Mutational study of a nanobody designed against a DUF4926 protein

The target is a DUF4926 domain-containing protein from Bacteroidota: MKNMKSDEKTVQAYQVGDIVRTTESFGPNLAGSIGIVYETYPDNEMPASEIVSILLTNGHDIGSFNQAEQTESLTWLAHVDISYAYSSPSQLMTDFRDGYFNQAFAEARAVADRLV

The starting nanobody, numbered sequentially like the target, is: QVQLQESGGGLVQPGGSLRLSCTASESTYTLKSMGWYRQISGKERELVARILRKSGITDYSDSVKGRFTITRDNTKNTVYLQMNSLKRGDTAVYYCNAKVYIGTSRVDIWGQGTQVTVSS

Modelled complex:
Amino acid sequence: MKNMKSDEKTVQAYQVGDIVRTTESFGPNLAGSIGIVYETYPDNEMPASEIVSILLTNGHDIGSFNQAEQTESLTWLAHVDISYAYSSPSQLMTDFRDGYFNQAFAEARAVADRLV
Amino acid sequence: QVQLQESGGGLVQPGGSLRLSCTASESTYTLKSMGWYRQISGKERELVARILRKSGITDYSDSVKGRFTITRDNTKNTVYLQMNSLKRGDTAVYYCNAKVYIGTSRVDIWGQGTQVTVSS
Repeated sequence: MKNMKSDEKTVQAYQVGDIVRTTESFGPNLAGSIGIVYETYPDNEMPASEIVSILLTNGHDIGSFNQAEQTESLTWLAHVDISYAYSSPSQLMTDFRDGYFNQAFAEARAVADRLV
Repeated sequence: QVQLQESGGGLVQPGGSLRLSCTASESTYTLKSMGWYRQISGKERELVARILRKSGITDYSDSVKGRFTITRDNTKNTVYLQMNSLKRGDTAVYYCNAKVYIGTSRVDIWGQGTQVTVSS
């Protein structure tokens, strides 16, 4: 769920559990890939905004996005209620392999299919 | 290899204007964004303005909004910073920055810096 505190012209930062679709390619991952926000933190270059980190359904971590990059490269699809606490790249990959995100990604795919 | 060629800068009086330019060399990278950071003497480098290559979305620090305008010429991989209504507090070394993809990595490329001095 996006946190919308004013009219629709005010875009809030994504939050952990948000499901996104990419609008451009990231390495081998074509535009239209589906992922989840697994981490957010303050942007020290633009203090009113947040950096978000995206994990794709195939397990690729495509890195961190500032607010302009979020606007250019990501489309919001849905929110899945999770309380993931990112600690390290290796732990993220372990959690992915162990299926921590499986339910969230299944819900994400169901939403994406309905929006087609 | 990726290199940035900066030009512009110099000495102006308060209220004056300057235009900086920066050109990224052609290479095997994919350019994501270009812009400027500045380092005021005794302070950390800070974002001034940036523009994304694909969308043209711009970001400005609050201290320059309404006075500075970043534009681009995608045919030359060049960006321009029009600095109007300059103040003494704008005195700094201005560094061109490019964010590029090299393979799957995002990398920052920096210029050598251009001095801007606002003094009467």

Every structure and binding outcome described here comes from prediction, and none has been measured.

The binder is first modified by p.Arg50Leu/p.Asp59Ser, and its predicted affinity falls sharply. In CDR2, Arg50 forms a salt bridge with target Glu45, and Asp59 lies against target Met46. Leucine cannot pair with a carboxylate and serine has less reach, which may explain why the variant has no reliable modelled placement.

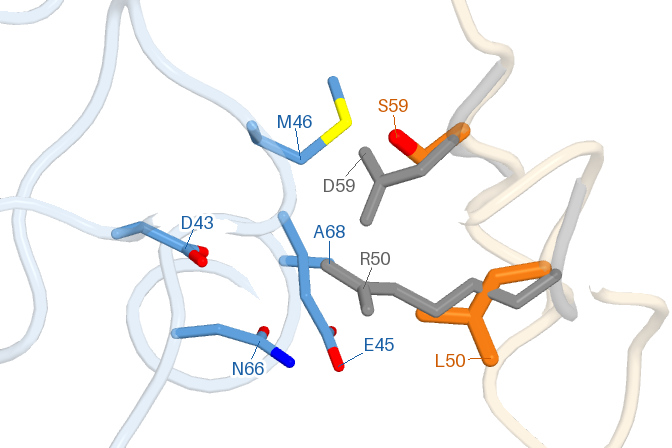
Mutations p.Arg50Leu/p.Asp59Ser overlaid on the earlier pose near target Glu45 and Met46, with old side chains gray, new ones orange and target residues blue. These views use one predicted model apiece and draw its polar contacts as dashes; the text counts only contacts that most of the models share.

The variant p.Lys32Tyr/p.Ser55Tyr is predicted to bind far more loosely than the working design. Lys32 in CDR1 forms salt bridges with target Glu24 and Glu72, while Ser55 in CDR2 hydrogen-bonds to the same Glu72. The tyrosines remove a positive charge and add bulk at this acidic patch, a plausible reason that no dependable complex emerges.

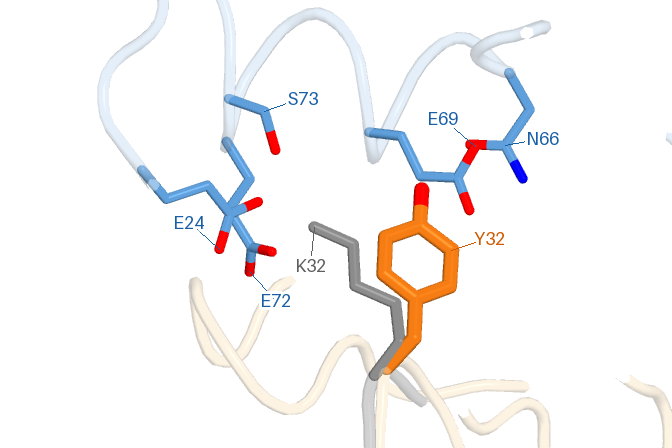
Mutation p.Lys32Tyr overlaid on the earlier pose near target Glu24, Glu69 and Glu72.

Swapping in p.Leu52Glu/p.Tyr101Met leaves a much weaker predicted binder. Leu52 in CDR2 rests on the target helix at Ala68, Glu69 and Glu72, and Tyr101 in CDR3 meets target Phe26. The variant cannot be placed with confidence. Repulsion between the new glutamate and the acidic helix could contribute, as could loss of the aromatic ring.

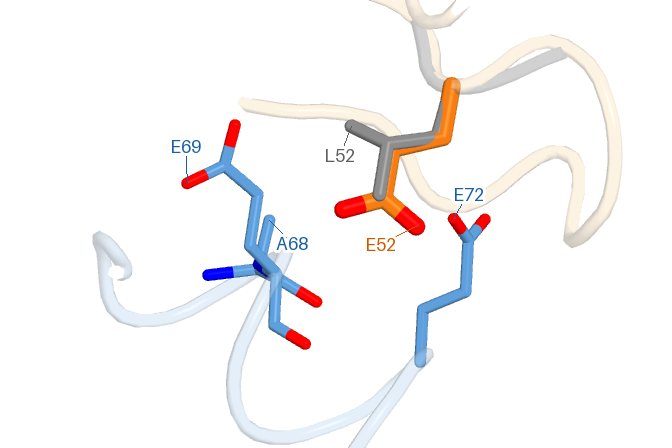
Mutation p.Leu52Glu overlaid on the earlier pose near target Ala68, Glu69 and Glu72.

For p.Lys32Pro/p.Leu52Phe, the computed call is greatly weakened binding. Proline gives up the salt bridges of Lys32 and constrains the CDR1 backbone. Phenylalanine keeps position 52 hydrophobic but may be too large to sit against the target helix. Their effects cannot be separated, and the variant's position on the target is uncertain.

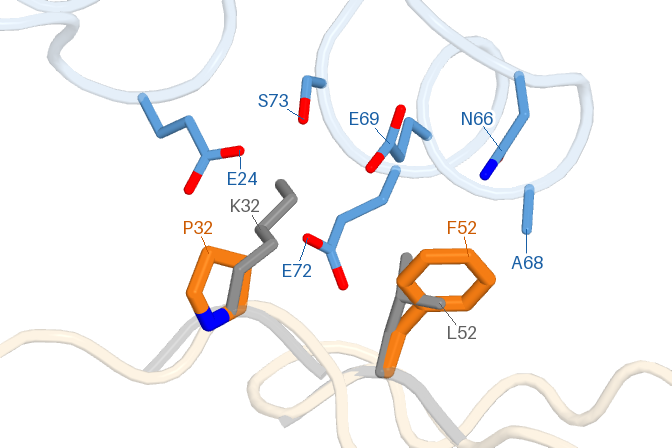
Mutations p.Lys32Pro/p.Leu52Phe overlaid on the earlier pose near target Glu24, Ala68, Glu69 and Glu72.

With p.Thr28Asp/p.Thr104Ser, the working design is roughly matched in predicted binding and stays in place. Position 28 in CDR1 has no lasting target contact in either form. In CDR3, Ser104 touches target Pro28 as the threonine does, so the lost methyl group appears dispensable.

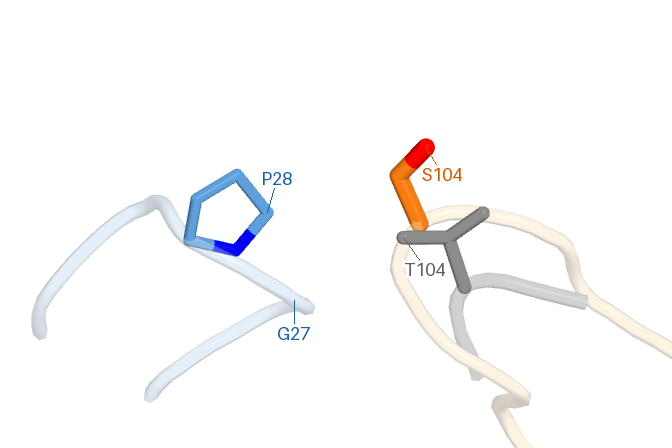
Mutation p.Thr104Ser beside target Gly27 and Pro28.

Next the binder receives p.Leu52Asn/p.Lys54Asn, and its expected affinity drops steeply, with no credible docked arrangement. Asparagine replaces the nonpolar surface that Leu52 offers the target helix. It is also much shorter than Lys54, which reaches from CDR2 to hydrogen-bond with the backbone of target Thr23. Either loss could matter.

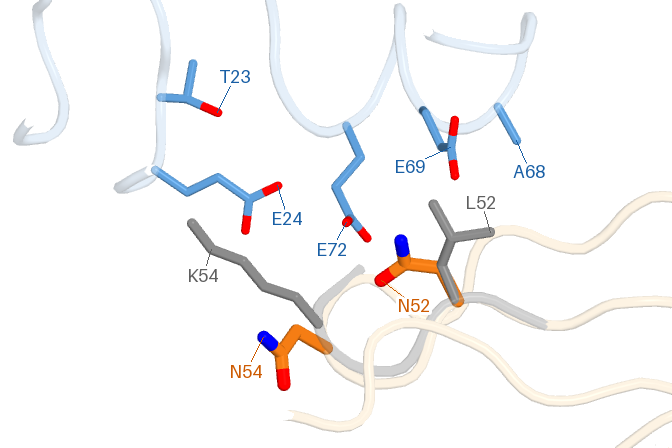
Mutations p.Leu52Asn/p.Lys54Asn overlaid on the earlier pose near target Thr23, Ala68, Glu69 and Glu72.

The variant p.Thr30Asp/p.Ser55Thr is predicted to bind far more tightly and becomes the working design. Thr30 in CDR1 has no persistent contact, whereas Asp30 hydrogen-bonds to the backbone of target Gly27. Thr55 keeps a hydroxyl group and preserves the serine's bonds to target Glu72. Binder Lys32 lets go of target Glu72 and Ser73 and engages the Ser25 backbone and Phe26, while binder Lys54 gains contact with target Glu24. A closer fit to this target loop may underlie the gain, though neither mutation can be credited alone.

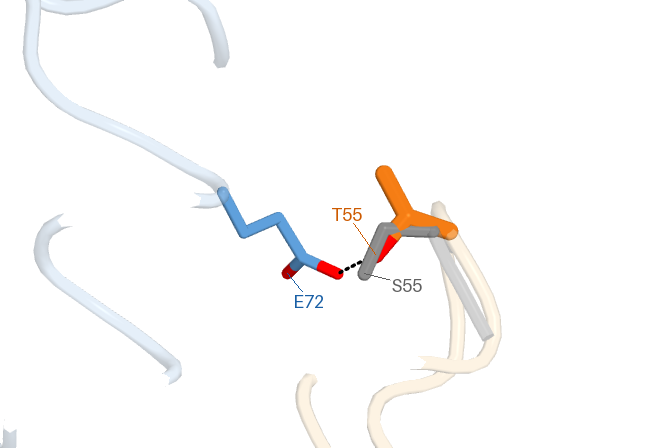
Mutation p.Ser55Thr beside target Glu72.

Introducing p.Lys54Leu/p.Thr55Ser gives a much poorer binder in the model, and the pose shifts. Leu54 still touches target Glu24 and Glu72, but it loses the hydrogen bond to the Thr23 backbone and offers these acids no positive charge. Ser55 retains the threonine's contacts with target Glu72. The lysine is therefore the more visible loss, although the return to serine may also count.

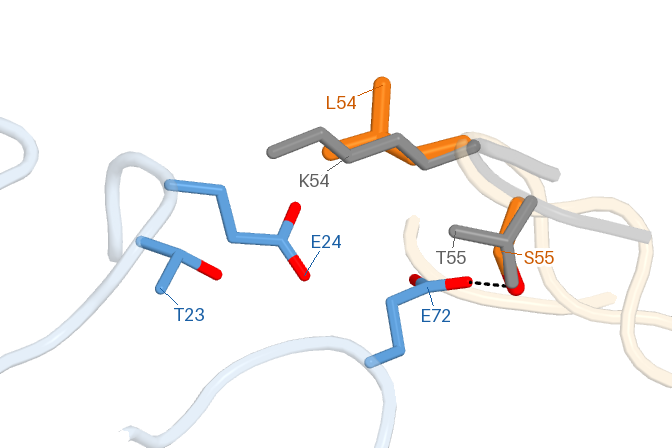
Mutations p.Lys54Leu/p.Thr55Ser beside target Thr23, Glu24 and Glu72.

For p.Gly103Leu/p.Arg106Lys, both in CDR3, predicted binding is essentially unchanged, and the working design is kept. Leu103, like the glycine, only grazes the target loop around Gly27 and Pro28. Lys106 keeps the arginine's hydrogen bond to the backbone of target Ser64 and adds a salt bridge with Glu69. Binder Lys54 also gains a backbone hydrogen bond to target Glu72, yet these additions bring no evident benefit.

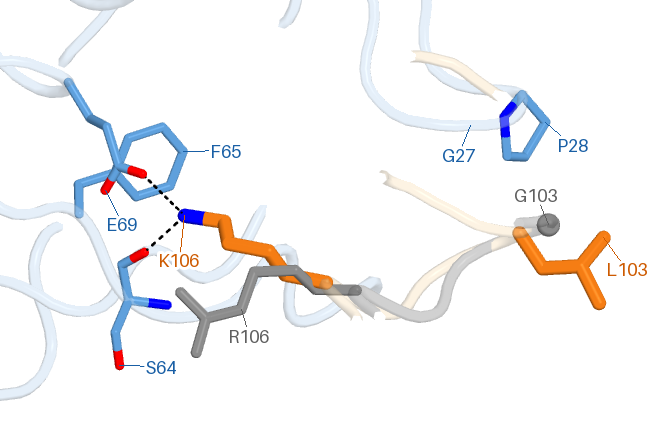
Mutations p.Gly103Leu/p.Arg106Lys beside target Gly27, Pro28, Ser64 and Glu69.

When p.Lys99Ser/p.Tyr101Leu is made, the working design remains by far the better predicted binder. In its CDR3, Lys99 forms a salt bridge with target Glu69, and Tyr101 lies against target Phe26 and hydrogen-bonds to the Ile62 backbone. The replacements lack the charge, the ring and the tyrosine hydroxyl, which may be why the model finds no convincing complex.

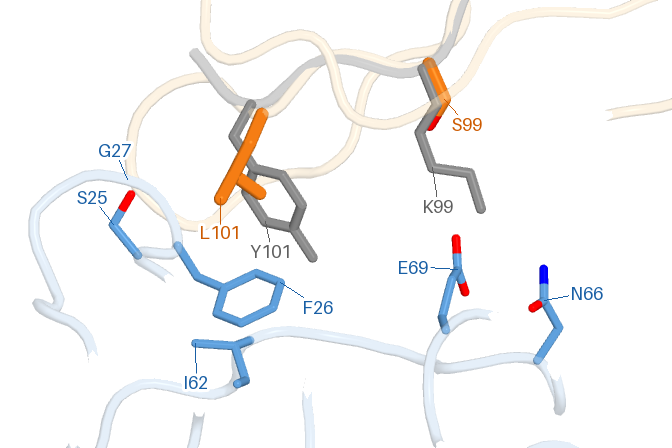
Mutations p.Lys99Ser/p.Tyr101Leu overlaid on the earlier pose near target Phe26, Ile62 and Glu69.

Through p.Asp30Thr/p.Ile57Ser, computed affinity falls a long way, and the binding mode becomes uncertain. The first mutation removes the aspartate that bonds to target Gly27. The second puts a small polar residue where Ile57 in CDR2 covers target Ala68, Thr71 and Glu72. Since the starting design docks with Thr30, the loss of isoleucine probably contributes.

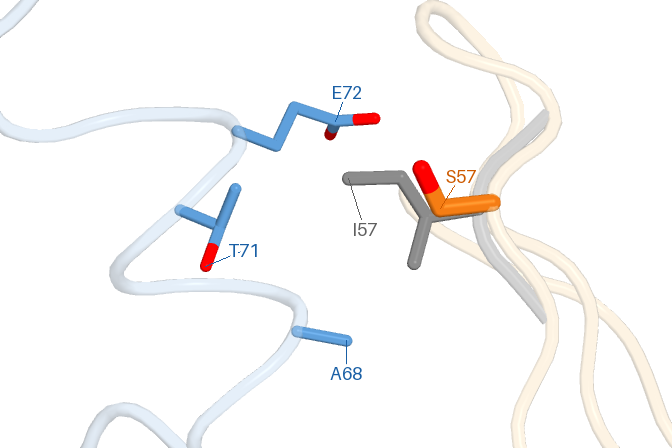
Mutation p.Ile57Ser overlaid on the earlier pose near target Ala68, Thr71 and Glu72.

The CDR3 variant p.Thr104Val/p.Ser105Arg is expected to bind more tightly and is carried forward as the working design. Val104 touches target Pro28 and His60 just as the threonine does, and position 105 has no stable contact before or after. The contacts thus do not explain the gain. Valine may suit the proline ring better, or arginine may complement the acidic target from a distance.

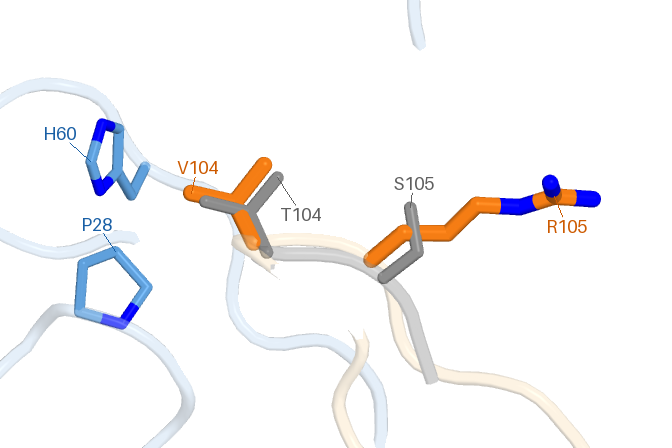
Mutations p.Thr104Val/p.Ser105Arg with target Pro28 and His60.

Swapping in p.Lys99Arg/p.Asp108Glu yields an about equally good predicted binder, and neither mutation is retained. Arg99 keeps the salt bridge with target Glu69 and also lies against that residue, suggesting that either basic side chain serves. Position 108 in CDR3 makes no regular target contact with either acid.

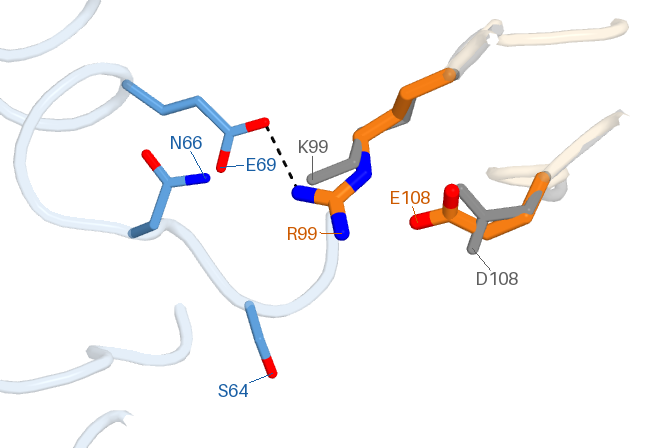
Mutations p.Lys99Arg/p.Asp108Glu with target Ser64, Asn66 and Glu69.

For p.Ile57Pro/p.Asp59Tyr, the prediction is severely weakened binding, without a trustworthy pose. Proline removes the isoleucine side chain from the target helix and may distort CDR2. Tyrosine places a large ring where the small aspartate meets target Met46. Either change could disturb the fit.

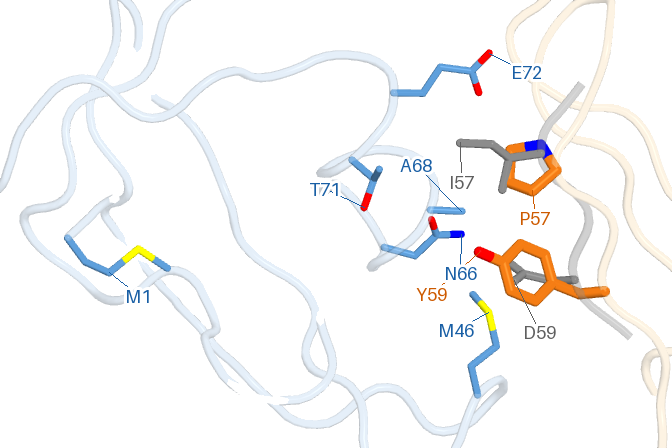
Mutations p.Ile57Pro/p.Asp59Tyr with target Met46, Ala68, Thr71 and Glu72.

With p.Thr28Asp/p.Asp108Glu, the working design is about matched in computed binding and is kept. Neither position holds a consistent target contact before or after mutation. Elsewhere, binder Arg50 gains contact with target Asn66 and binder Val104 loses contact with target His60, with no apparent net effect.

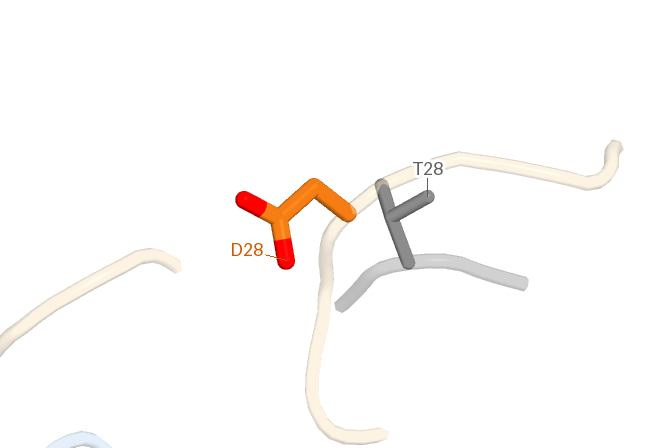
Mutation p.Thr28Asp, with no target residue near enough to be drawn.

The binder is then altered by p.Thr55Pro/p.Ile57Ser, and its predicted affinity declines heavily. Proline has neither the hydroxyl nor the backbone amide hydrogen that Thr55 can offer target Glu72, and serine again strips nonpolar cover from the target helix. Both losses fall on the same site, plausibly explaining why no well-defined complex is obtained.

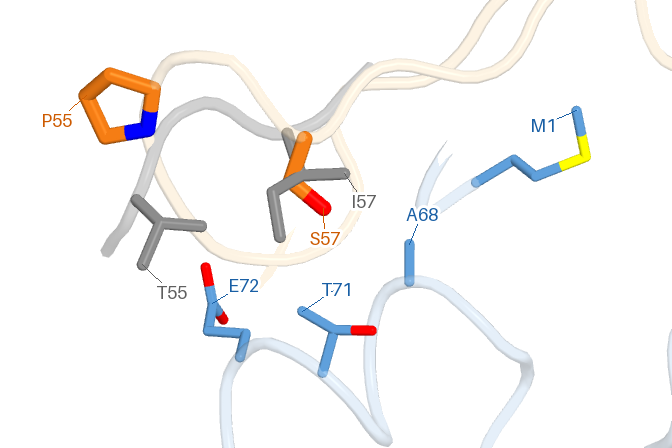
Mutations p.Thr55Pro/p.Ile57Ser overlaid on the earlier pose near target Ala68, Thr71 and Glu72.

The best design overall carries p.Thr30Asp/p.Ser55Thr/p.Thr104Val/p.Ser105Arg. It has a confidently modelled interface and is predicted to bind far better than the start.

Its sequence is: QVQLQESGGGLVQPGGSLRLSCTASESTYDLKSMGWYRQISGKERELVARILRKTGITDYSDSVKGRFTITRDNTKNTVYLQMNSLKRGDTAVYYCNAKVYIGVRRVDIWGQGTQVTVSS

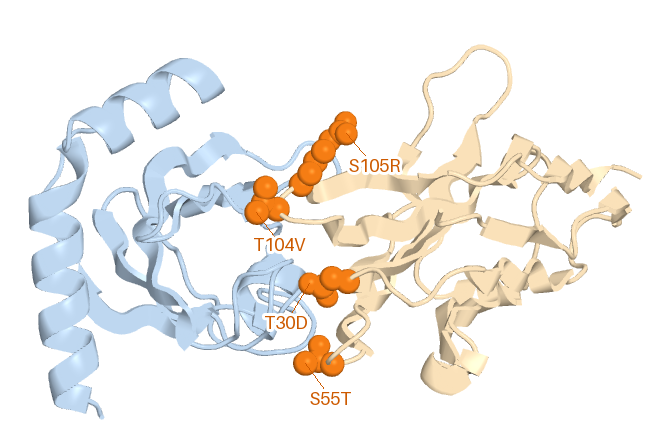
The final complex, with the target pale blue, the binder pale orange and side chains that differ from the start as orange spheres.

The predictions favor a binder that meets this target's acidic surface with long basic side chains: Lys32 and Lys54 near target Glu24, Arg50 at target Asp43 and Glu45, and lysine or arginine at position 99 opposite target Glu69. On the target helix from Ala68 to Glu72, they favor aliphatic Leu52 and Ile57, with a small hydroxyl residue, threonine in the best design, at position 55. Target backbone groups supply further anchors: Gly27 for binder Asp30, Ile62 for binder Tyr101, whose ring also meets Phe26, and Ser64 for a basic residue at binder position 106. Val104 lies against target Pro28 and accompanies Arg105 in the best design. Binder Asp59 and the untested framework residues Tyr37 and Leu47 cover target Glu45 and Met46.

Because every mutation is tested in a pair, the requirements of single positions remain inferences. Binder positions 28, 103 and 108 appear tolerant of the changes tried. The predictions weigh against removing the basic anchors or Tyr101, replacing Leu52 or Ile57 with polar residues, and introducing proline or bulky aromatic rings at the CDR1 and CDR2 contact positions.